The target was pantetheine-phosphate adenylyltransferase from an unclassified Mesosutterella.

Target sequence: MKPVRAVYPGTFDPFTLGHRDILERAAGLFSHVTVAVAESTLKKTLFSAQERAALAEGEIKGISNADVRIFRGLLRDFVLQEGYGAIVRGIRGVSDFSYEVQMAGVNRMLVPEAETLFLMTQPSFEFVTSSSVREIGSLGGSLEGFVSESVARAVRAKFGRGESSVCCEQR

Starting nanobody binder, numbered sequentially along the chain: EVQLVESGGGQVETGGSLRLSCQASGSTTDGISRAWFRQRPGKEREFVATISTLGGVPTYGSSVKGRFTISRDNAKSTVYLQMNSLKPEDTAVYYCYATKGEDFSWGQGTQVTVSS

Modelled complex:
């Protein structure tokens, strides 16, 4: 049986405990896992691609068979150029499933050399998303349980909130 | 979009109980994940409890574990928070939070006041 290298692609704005959970699971199944940070996105991001990659890099320390890379352009091209045999996608709940199955079908047509695998997060991370992190952070709320403390500090800094005791405004 | 309505807040003495409700409505309520957060006076909003859509698995913040119970009624699109053995430090505005994919919503909050 050949070792399989996997890619875990995403925007990761920022990398969350849910993403870490998926990565740890993937690292237990594959010879190597690359967290592939998309440089280009149609969505406005809180962090630059380099910042998102640096945050992810800090969070994967201790996983000896993982690394972080930035890719530009189509995921297909990156997968083929680098020779990944698997594309890992995270599933948090039922609402993710139909979209991800459609995308896996498209990827099978475009990148037949790579198999898309779905990994489910722990139930406790079902509500943990990068969108939630950005929303809660914008309100000055606690990010405990969503991201590591190091990522939480970075998010607070982006919103101009250090160790301030200023109460968060409701939105 | 999903709209959340909290109810069941109020004033209660130390050691008492309250049951909060969070009803979801809108264009789609299937598959939404719900959580309770609270904001104590002068503090940041903090996680209280969640119940997963898959398997109905509850998770609690350490300060409420053993005292609070989260449950749901899918037919009514409602999540409940049973709060027992209430303490003055449980005084807060309690918010329902929902996610579906990358979308999220907050309720307007319901006040819980625990007197000594």
């Amino acid at each position: 049986m050949k070792p399989v290298r996997a890619v875990y692609p995403g925007t990761f704005d920022p990398f969350t405990l849910g993403h870490r959970d998926i990565l740890e699971r993937a690292a237990g199944l594959f010879s190597h896992v690359t967290v592939a940070v998309a440089e280009s996105t149609l969505k406005k991001t809180l962090f630059s691609a380099q910042e998102r990659a640096a945050l992810a890099e800090g969070e994967i320390k201790g996983i000896s068979n993982a690394d972080v890379r930035i890719f530009r352009g189509l995921l297909r091209d990156f997968v083929l150029q680098e020779g990944y045999g698997a594309i890992v996608r995270g599933i948090r709940g039922v609402s993710d499933f139909s979209y991800e199955v459609q995308m896996a079908g498209v990827n099978r047509m475009l990148v037949p050399e790579a198999e898309t695998l779905f990994l489910m997060t722990q139930p406790s991370f079902e509500f943990v998303t990068s969108s939630s992190v950005r929303e809660i952070g914008s309100l000055g709320g606690s990010l405990e349980g969503f991201v590591s403390e190091s990522v939480a500090r970075a998010v607070r800094a982006k919103f101009g909130r250090g160790e301030s005791s200023v109460c968060c405004e409701q939105r | 979009e999903v709209q959340l309505v909290e109810s069941g807040g109020g004033q209660v003495e130390t050691g008492g109980s309250l049951r909060l409700s969070c009803q979801a409505s809108g264009s789609t309520t299937d598959g939404i994940s719900r959580a309770w957060f609270r904001q104590r006076p002068g503090k940041e909003r903090e996680f209280v409890a969640t119940i997963s859509t898959l398997g109905g698995v509850p998770t609690y913040g350490s300060s409420v574990k053993g005292r609070f119970t989260i449950s749901r009624d899918n037919a009514k699109s409602t999540v409940y928070l049973q709060m027992n053995s209430l303490k003055p430090e449980d005084t807060a505005v309690y918010y329902c939070y929902a996610t579906k994919g990358e979308d999220f919503s907050w309720g307007q909050g319901t006040q819980v006041t625990v007197s000594s």

Every structure and binding outcome described here was computed, and none was measured.

## Trial 1: K100L

Lys100, in CDR3 of the binder, rested against target Ser95 and was replaced by leucine. The variant scored about level with the starting sequence, which remained the working design, the basis for the next mutation. Leu100 still met Ser95, while nearby contacts shifted and binder Glu102 lost its salt bridge to target Arg92. The positive charge at position 100 appeared dispensable.

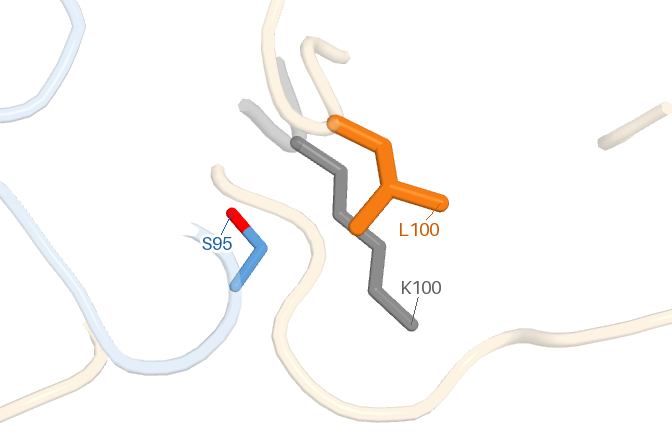
K100L beside target Ser95, with the old side chain in gray, the new one in orange and the target in blue. The close-ups each come from a single predicted structure, whose polar contacts are dashed; some don't hold up in repeat predictions, and the text doesn't count them.

## Trial 2: G101P

Proline was substituted for Gly101 in CDR3, whose backbone formed hydrogen bonds with target Arg92 and Ser95. The prediction was essentially unchanged, and glycine was retained. Pro101 lay against Ser95 without those bonds, and binder Glu102 switched its salt bridge from target Arg92 to Lys43. New contacts from binder Trp106 to target Glu135 and Leu139 may have helped offset the losses.

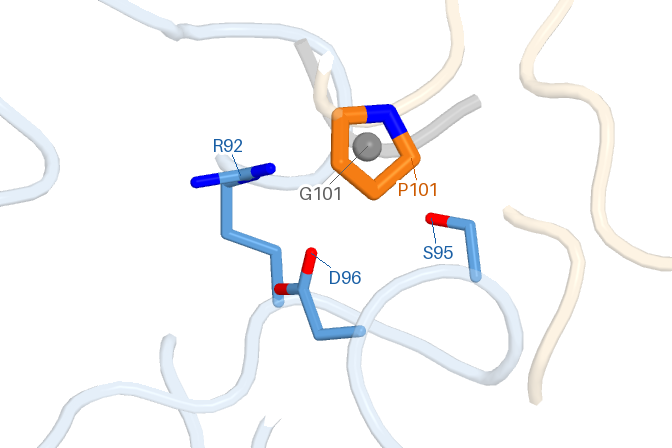
G101P with target Arg92, Ser95 and Asp96.

## Trial 3: S33A

Ser33 in CDR1 touched target Glu126 and formed a hydrogen bond with it; S33A removed its hydroxyl. The variant came out about even with the working design and was not adopted. Ala33 stayed in contact with Glu126 and no other contacts changed, suggesting that this hydrogen bond contributed little.

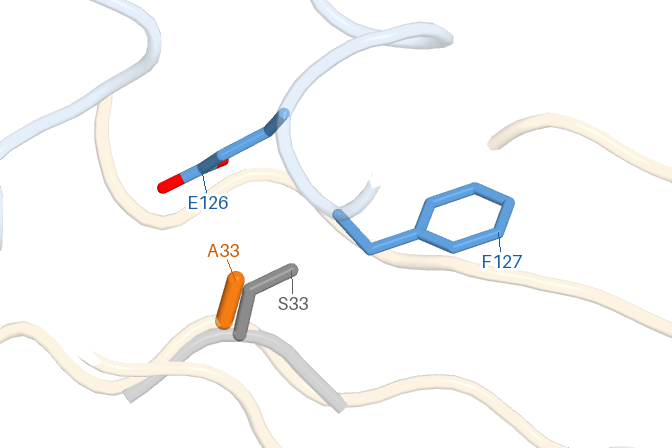
S33A with target Glu126 and Phe127.

## Trial 4: Y97R

Tyr97 in CDR3 lay against target Phe127 and Ser132 and was hydrogen-bonded to the latter. With arginine in its place, the design scored far below the working design and was discarded. No reliable binding arrangement emerged, so new contacts could not be assigned. A flexible, charged chain was probably a poor substitute for an aromatic ring beside the nonpolar Phe127.

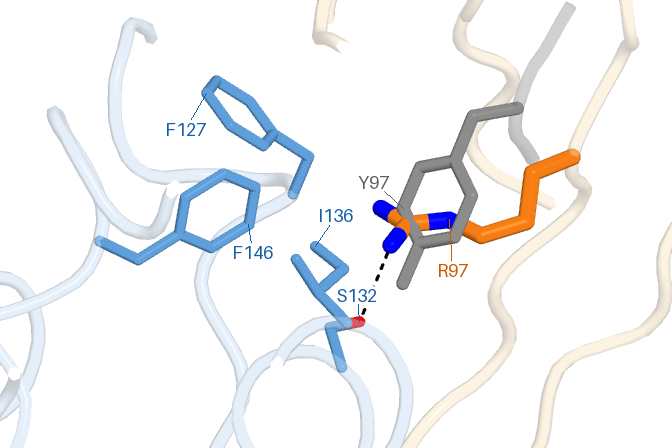
Y97R with target Phe127, Ser132, Ile136 and Phe146.

## Trial 5: K100W

Binder Lys100, in contact with target Ser95, was next changed to tryptophan. This variant was predicted to bind more tightly and became the working design. Trp100 itself only grazed Ser95. Elsewhere, binder Ser52 gained a hydrogen bond to target Glu126, while binder Trp106 gained one to target Glu135 and exchanged its contact with Ile136 for one with Leu139. The contacts of Trp100 did not explain the gain, although the bulky ring may have settled the loop in a way that lysine and leucine did not.

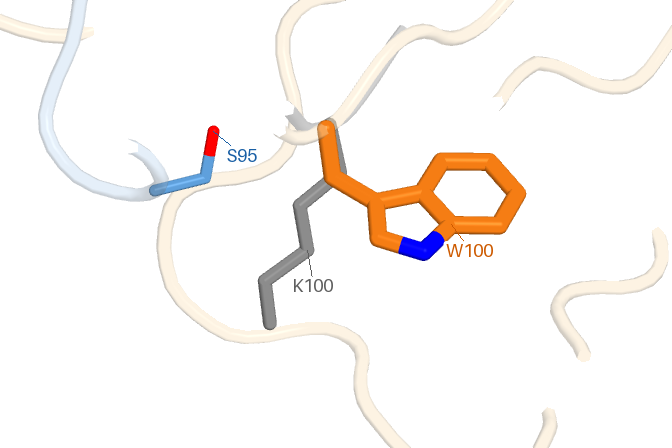
K100W with target Ser95.

## Trial 6: Y97F

In the new working design, binder Tyr97 still touched target Ser132 and formed a hydrogen bond with it. Y97F preserved the ring and deleted only the hydroxyl. The variant came out far behind in the prediction and was rejected. It could not be placed on the target with confidence, but so large an effect from so small a change implicated the hydroxyl and its bond to Ser132.

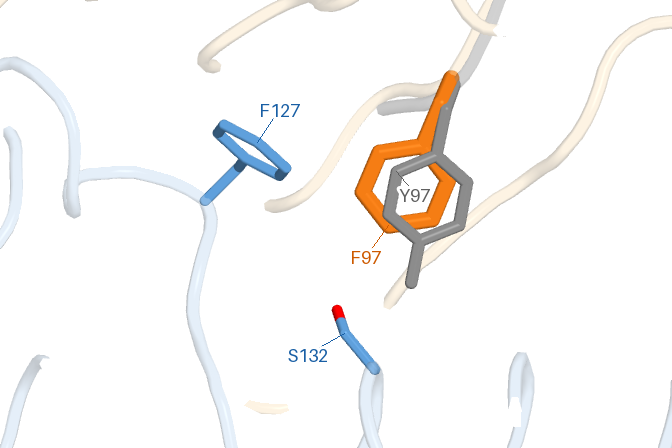
Y97F laid onto the working design's pose, with target Phe127 and Ser132.

## Trial 7: T99K

Lysine replaced Thr99, a CDR3 residue in only marginal contact with target Ser95, Glu126, Phe127 and Ser132. Binding was predicted to be weaker, so threonine stayed. Lys99 reached target Thr129 and formed a hydrogen bond with Ser131. However, binder Ser33 and Ser52 lost their hydrogen bonds to Glu126, and binder Tyr97 lost its close fit against Ser132. The long side chain seemed to make its own contacts at the expense of its neighbors.

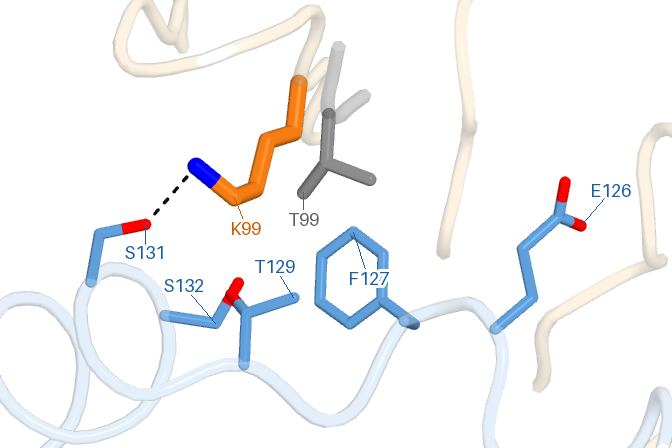
T99K with target Glu126, Phe127, Thr129, Ser131 and Ser132.

## Trial 8: T53E

Thr53 in CDR2 sat against target Glu126, forming hydrogen bonds to it through both backbone and side chain, and also bonded to the backbone of target Val94. Its mutation to glutamate scored far below the working design and was dropped. The modelled complex was too uncertain to interpret. Most likely, exchanging a hydroxyl donor for a carboxylate both broke the side-chain bonds and repelled Glu126.

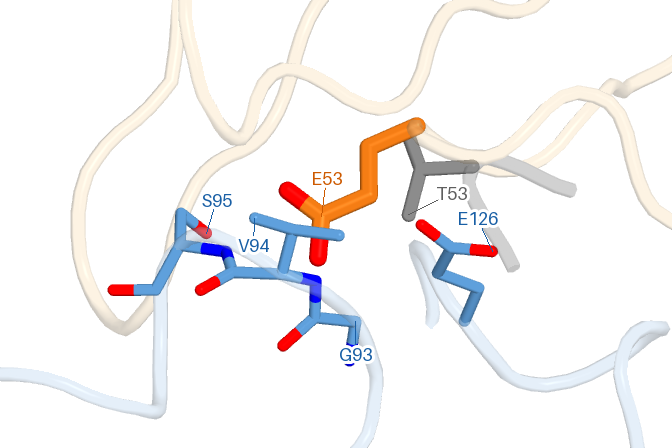
T53E superimposed on the working design's pose, with target Gly93, Val94, Ser95 and Glu126.

## Trial 9: S33Y

Binder Ser33, another hydrogen-bond partner of target Glu126, was changed to tyrosine. The variant was predicted to bind far more weakly and was set aside. It yielded no trustworthy interface. Since alanine had been tolerated, loss of the serine hydroxyl was an unlikely cause, and the large ring more probably lacked room.

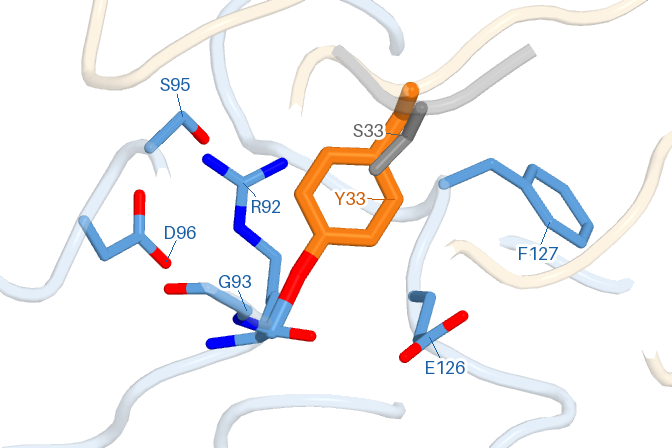
S33Y with target Arg92, Gly93, Ser95, Asp96, Glu126 and Phe127.

## Trial 10: T50D

Aspartate was introduced at Thr50 in CDR2, which lay against the ring of target Phe127. This design fell far behind in the prediction, and threonine was kept. Its position on the target was unresolved. A carboxylate is costly to remove from water, and a phenyl ring offers little in return, which plausibly accounted for the result.

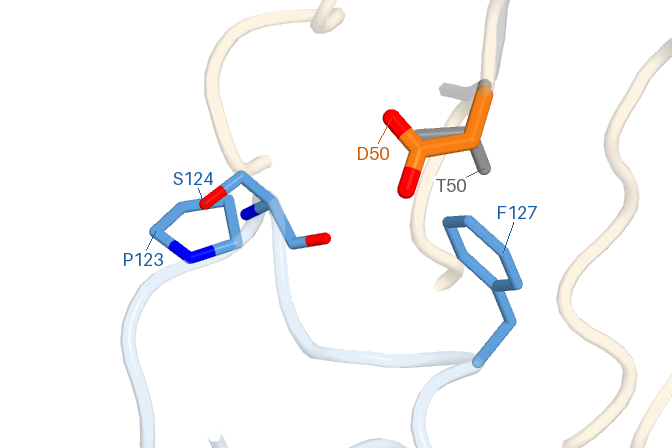
T50D laid onto the working design's pose, with target Pro123, Ser124 and Phe127.

## Trial 11: Y97Q

Binder Tyr97, hydrogen-bonded to target Ser132, was replaced by glutamine, which can also donate and accept hydrogen bonds. The variant scored far below the working design and was not retained. No dependable model of the complex resulted. Polarity alone was apparently insufficient, perhaps because glutamine lacks the reach and rigidity of tyrosine.

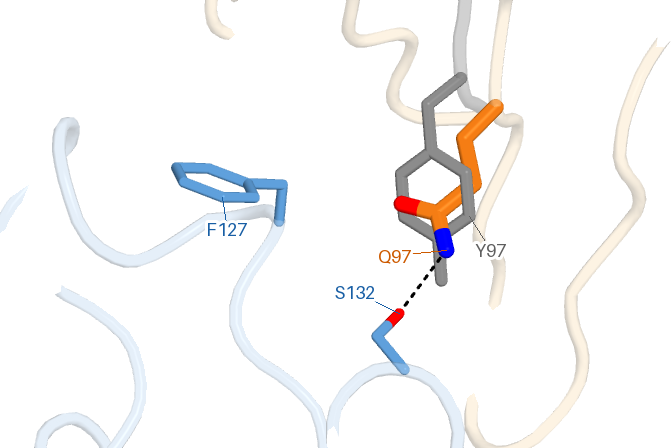
Y97Q with target Phe127 and Ser132.

## Trial 12: F104W

Phe104 in CDR3, which rested on target Ser131 and Glu135, was enlarged to tryptophan. Predicted binding was about the same, and the working design kept phenylalanine. Trp104 touched the same residues; binder Trp106 regained contact with target Ile136, and binder Ser52 lost its hydrogen bond to target Glu126. The site seemed to accommodate a larger ring without rewarding it.

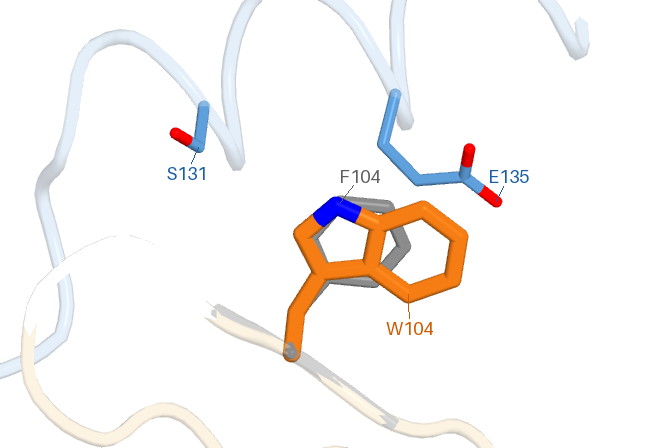
F104W with target Ser131 and Glu135.

## Trial 13: T99S

T99S removed the methyl group from binder Thr99, which lightly brushed target Ser95, Glu126, Phe127 and Ser132. The variant came out behind and was not carried forward. Ser99 kept only faint contact with Ser95 and Phe127. The contacts of binder Ser52 and Trp106 shifted as they had in the neutral F104W trial, making them an unlikely explanation. Taken with T99K, the result suggested that a compact, branched side chain fitted this space better than a smaller or longer one.

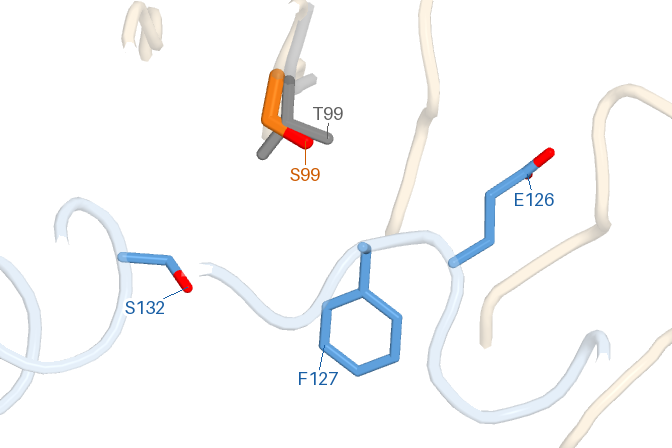
T99S with target Glu126, Phe127 and Ser132.

## Trial 14: Y97L

Leucine took the place of binder Tyr97, which touched and bonded to target Ser132. Far weaker binding was predicted, and tyrosine again remained. The binder's placement was too doubtful to give contacts. Alongside arginine, phenylalanine and glutamine, this result implied that the position needed both the ring and the hydroxyl that it held toward Ser132.

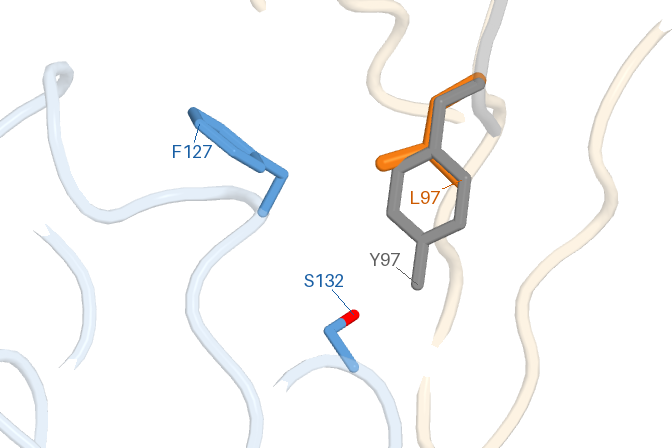
Y97L superimposed on the working design's pose, with target Phe127 and Ser132.

## Trial 15: S52K

Ser52 in CDR2 contacted target Pro123 and formed a hydrogen bond with Glu126. Its replacement by lysine scored far below the working design and was rejected. No convincing bound structure was obtained. Lysine could in principle pair with Glu126, but was probably too long for this position. Loss of the serine's hydrogen bond was a less likely cause, since it had also disappeared in F104W without penalty.

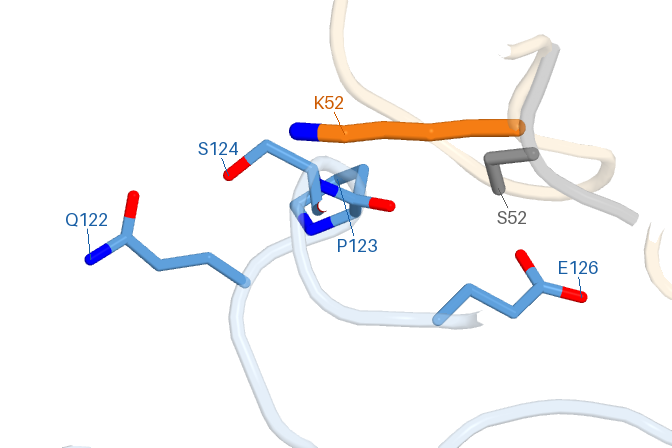
S52K laid onto the working design's pose, with target Gln122, Pro123, Ser124 and Glu126.

## Trial 16: S33T

Binder Ser33, bonded to target Glu126, was changed to threonine, adding a methyl group while keeping a hydroxyl. The variant scored on a par with the working design, which was left unaltered. Thr33 maintained the bond and also touched target Phe127, while Glu126 gained a hydrogen bond to the backbone of binder Leu54 and lost that to Ser52. With serine, alanine and threonine roughly equivalent, small size appeared to be the main requirement here.

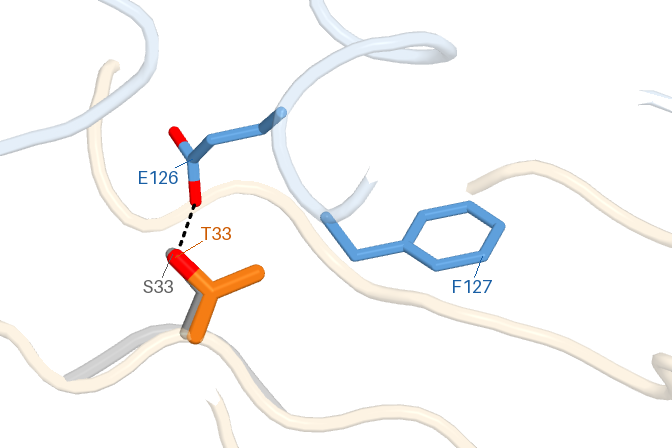
S33T with target Glu126 and Phe127.

## Trial 17: A35V

Ala35 in CDR1, whose methyl group touched target Phe127, was replaced by valine. The variant came out far ahead in the prediction and became the working design. Val35 remained against Phe127, and binder Thr99 now made firm contact with that ring, while binder Phe37 no longer did. The bond from binder Ser52 to target Glu126 was lost, as was the contact of binder Leu54 with target Met120. The added nonpolar bulk probably filled spare room around Phe127 and seated it more snugly.

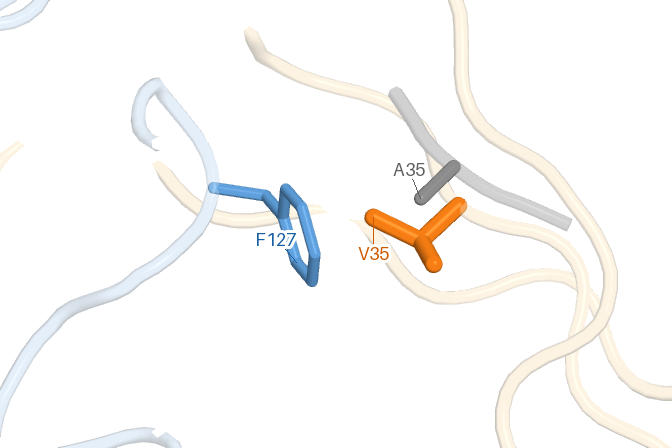
A35V with target Phe127.

## The final design and the preferences of the target

The best design overall was K100W/A35V, which scored far above the starting nanobody and had a confidently predicted interface.

Final sequence: EVQLVESGGGQVETGGSLRLSCQASGSTTDGISRVWFRQRPGKEREFVATISTLGGVPTYGSSVKGRFTISRDNAKSTVYLQMNSLKPEDTAVYYCYATWGEDFSWGQGTQVTVSS

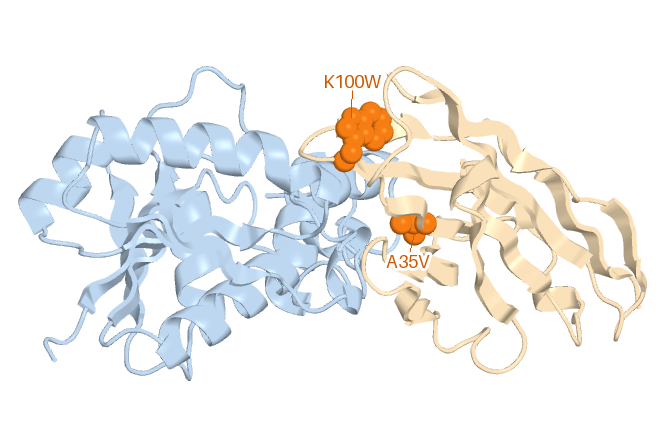
The final complex, with the target in pale blue, the binder in pale orange and the K100W/A35V side chains as orange spheres.

The predictions favored a close, uncharged enclosure for target Phe127, formed by binder Val35, Phe47, Thr50 and Thr99. Valine was strongly preferred to alanine at position 35, and threonine to serine or lysine at 99. They also favored specific polar partners nearby: binder Tyr97 for target Ser132, and binder Thr53 for target Glu126, with small residues at binder positions 33 and 52.

The rest of the tested CDR3 was more permissive, accepting proline at 101 and either phenylalanine or tryptophan at 104. Tryptophan was favored at 100, although its own contacts did not show why. Framework residues completed the modelled interface, with binder Phe37 against target Ile136 and Phe146, binder Trp106 against target Glu135 and Leu139, and binder Glu44 and Arg45 along target Gly140 to Ser142; their preferences were not tested.

The predictions argued against acidic residues at binder positions 50 and 53, long or bulky ones at 33, 52 and 99, and every replacement tried for Tyr97. They most favored keeping those polar partners intact while modestly increasing the nonpolar bulk against Phe127.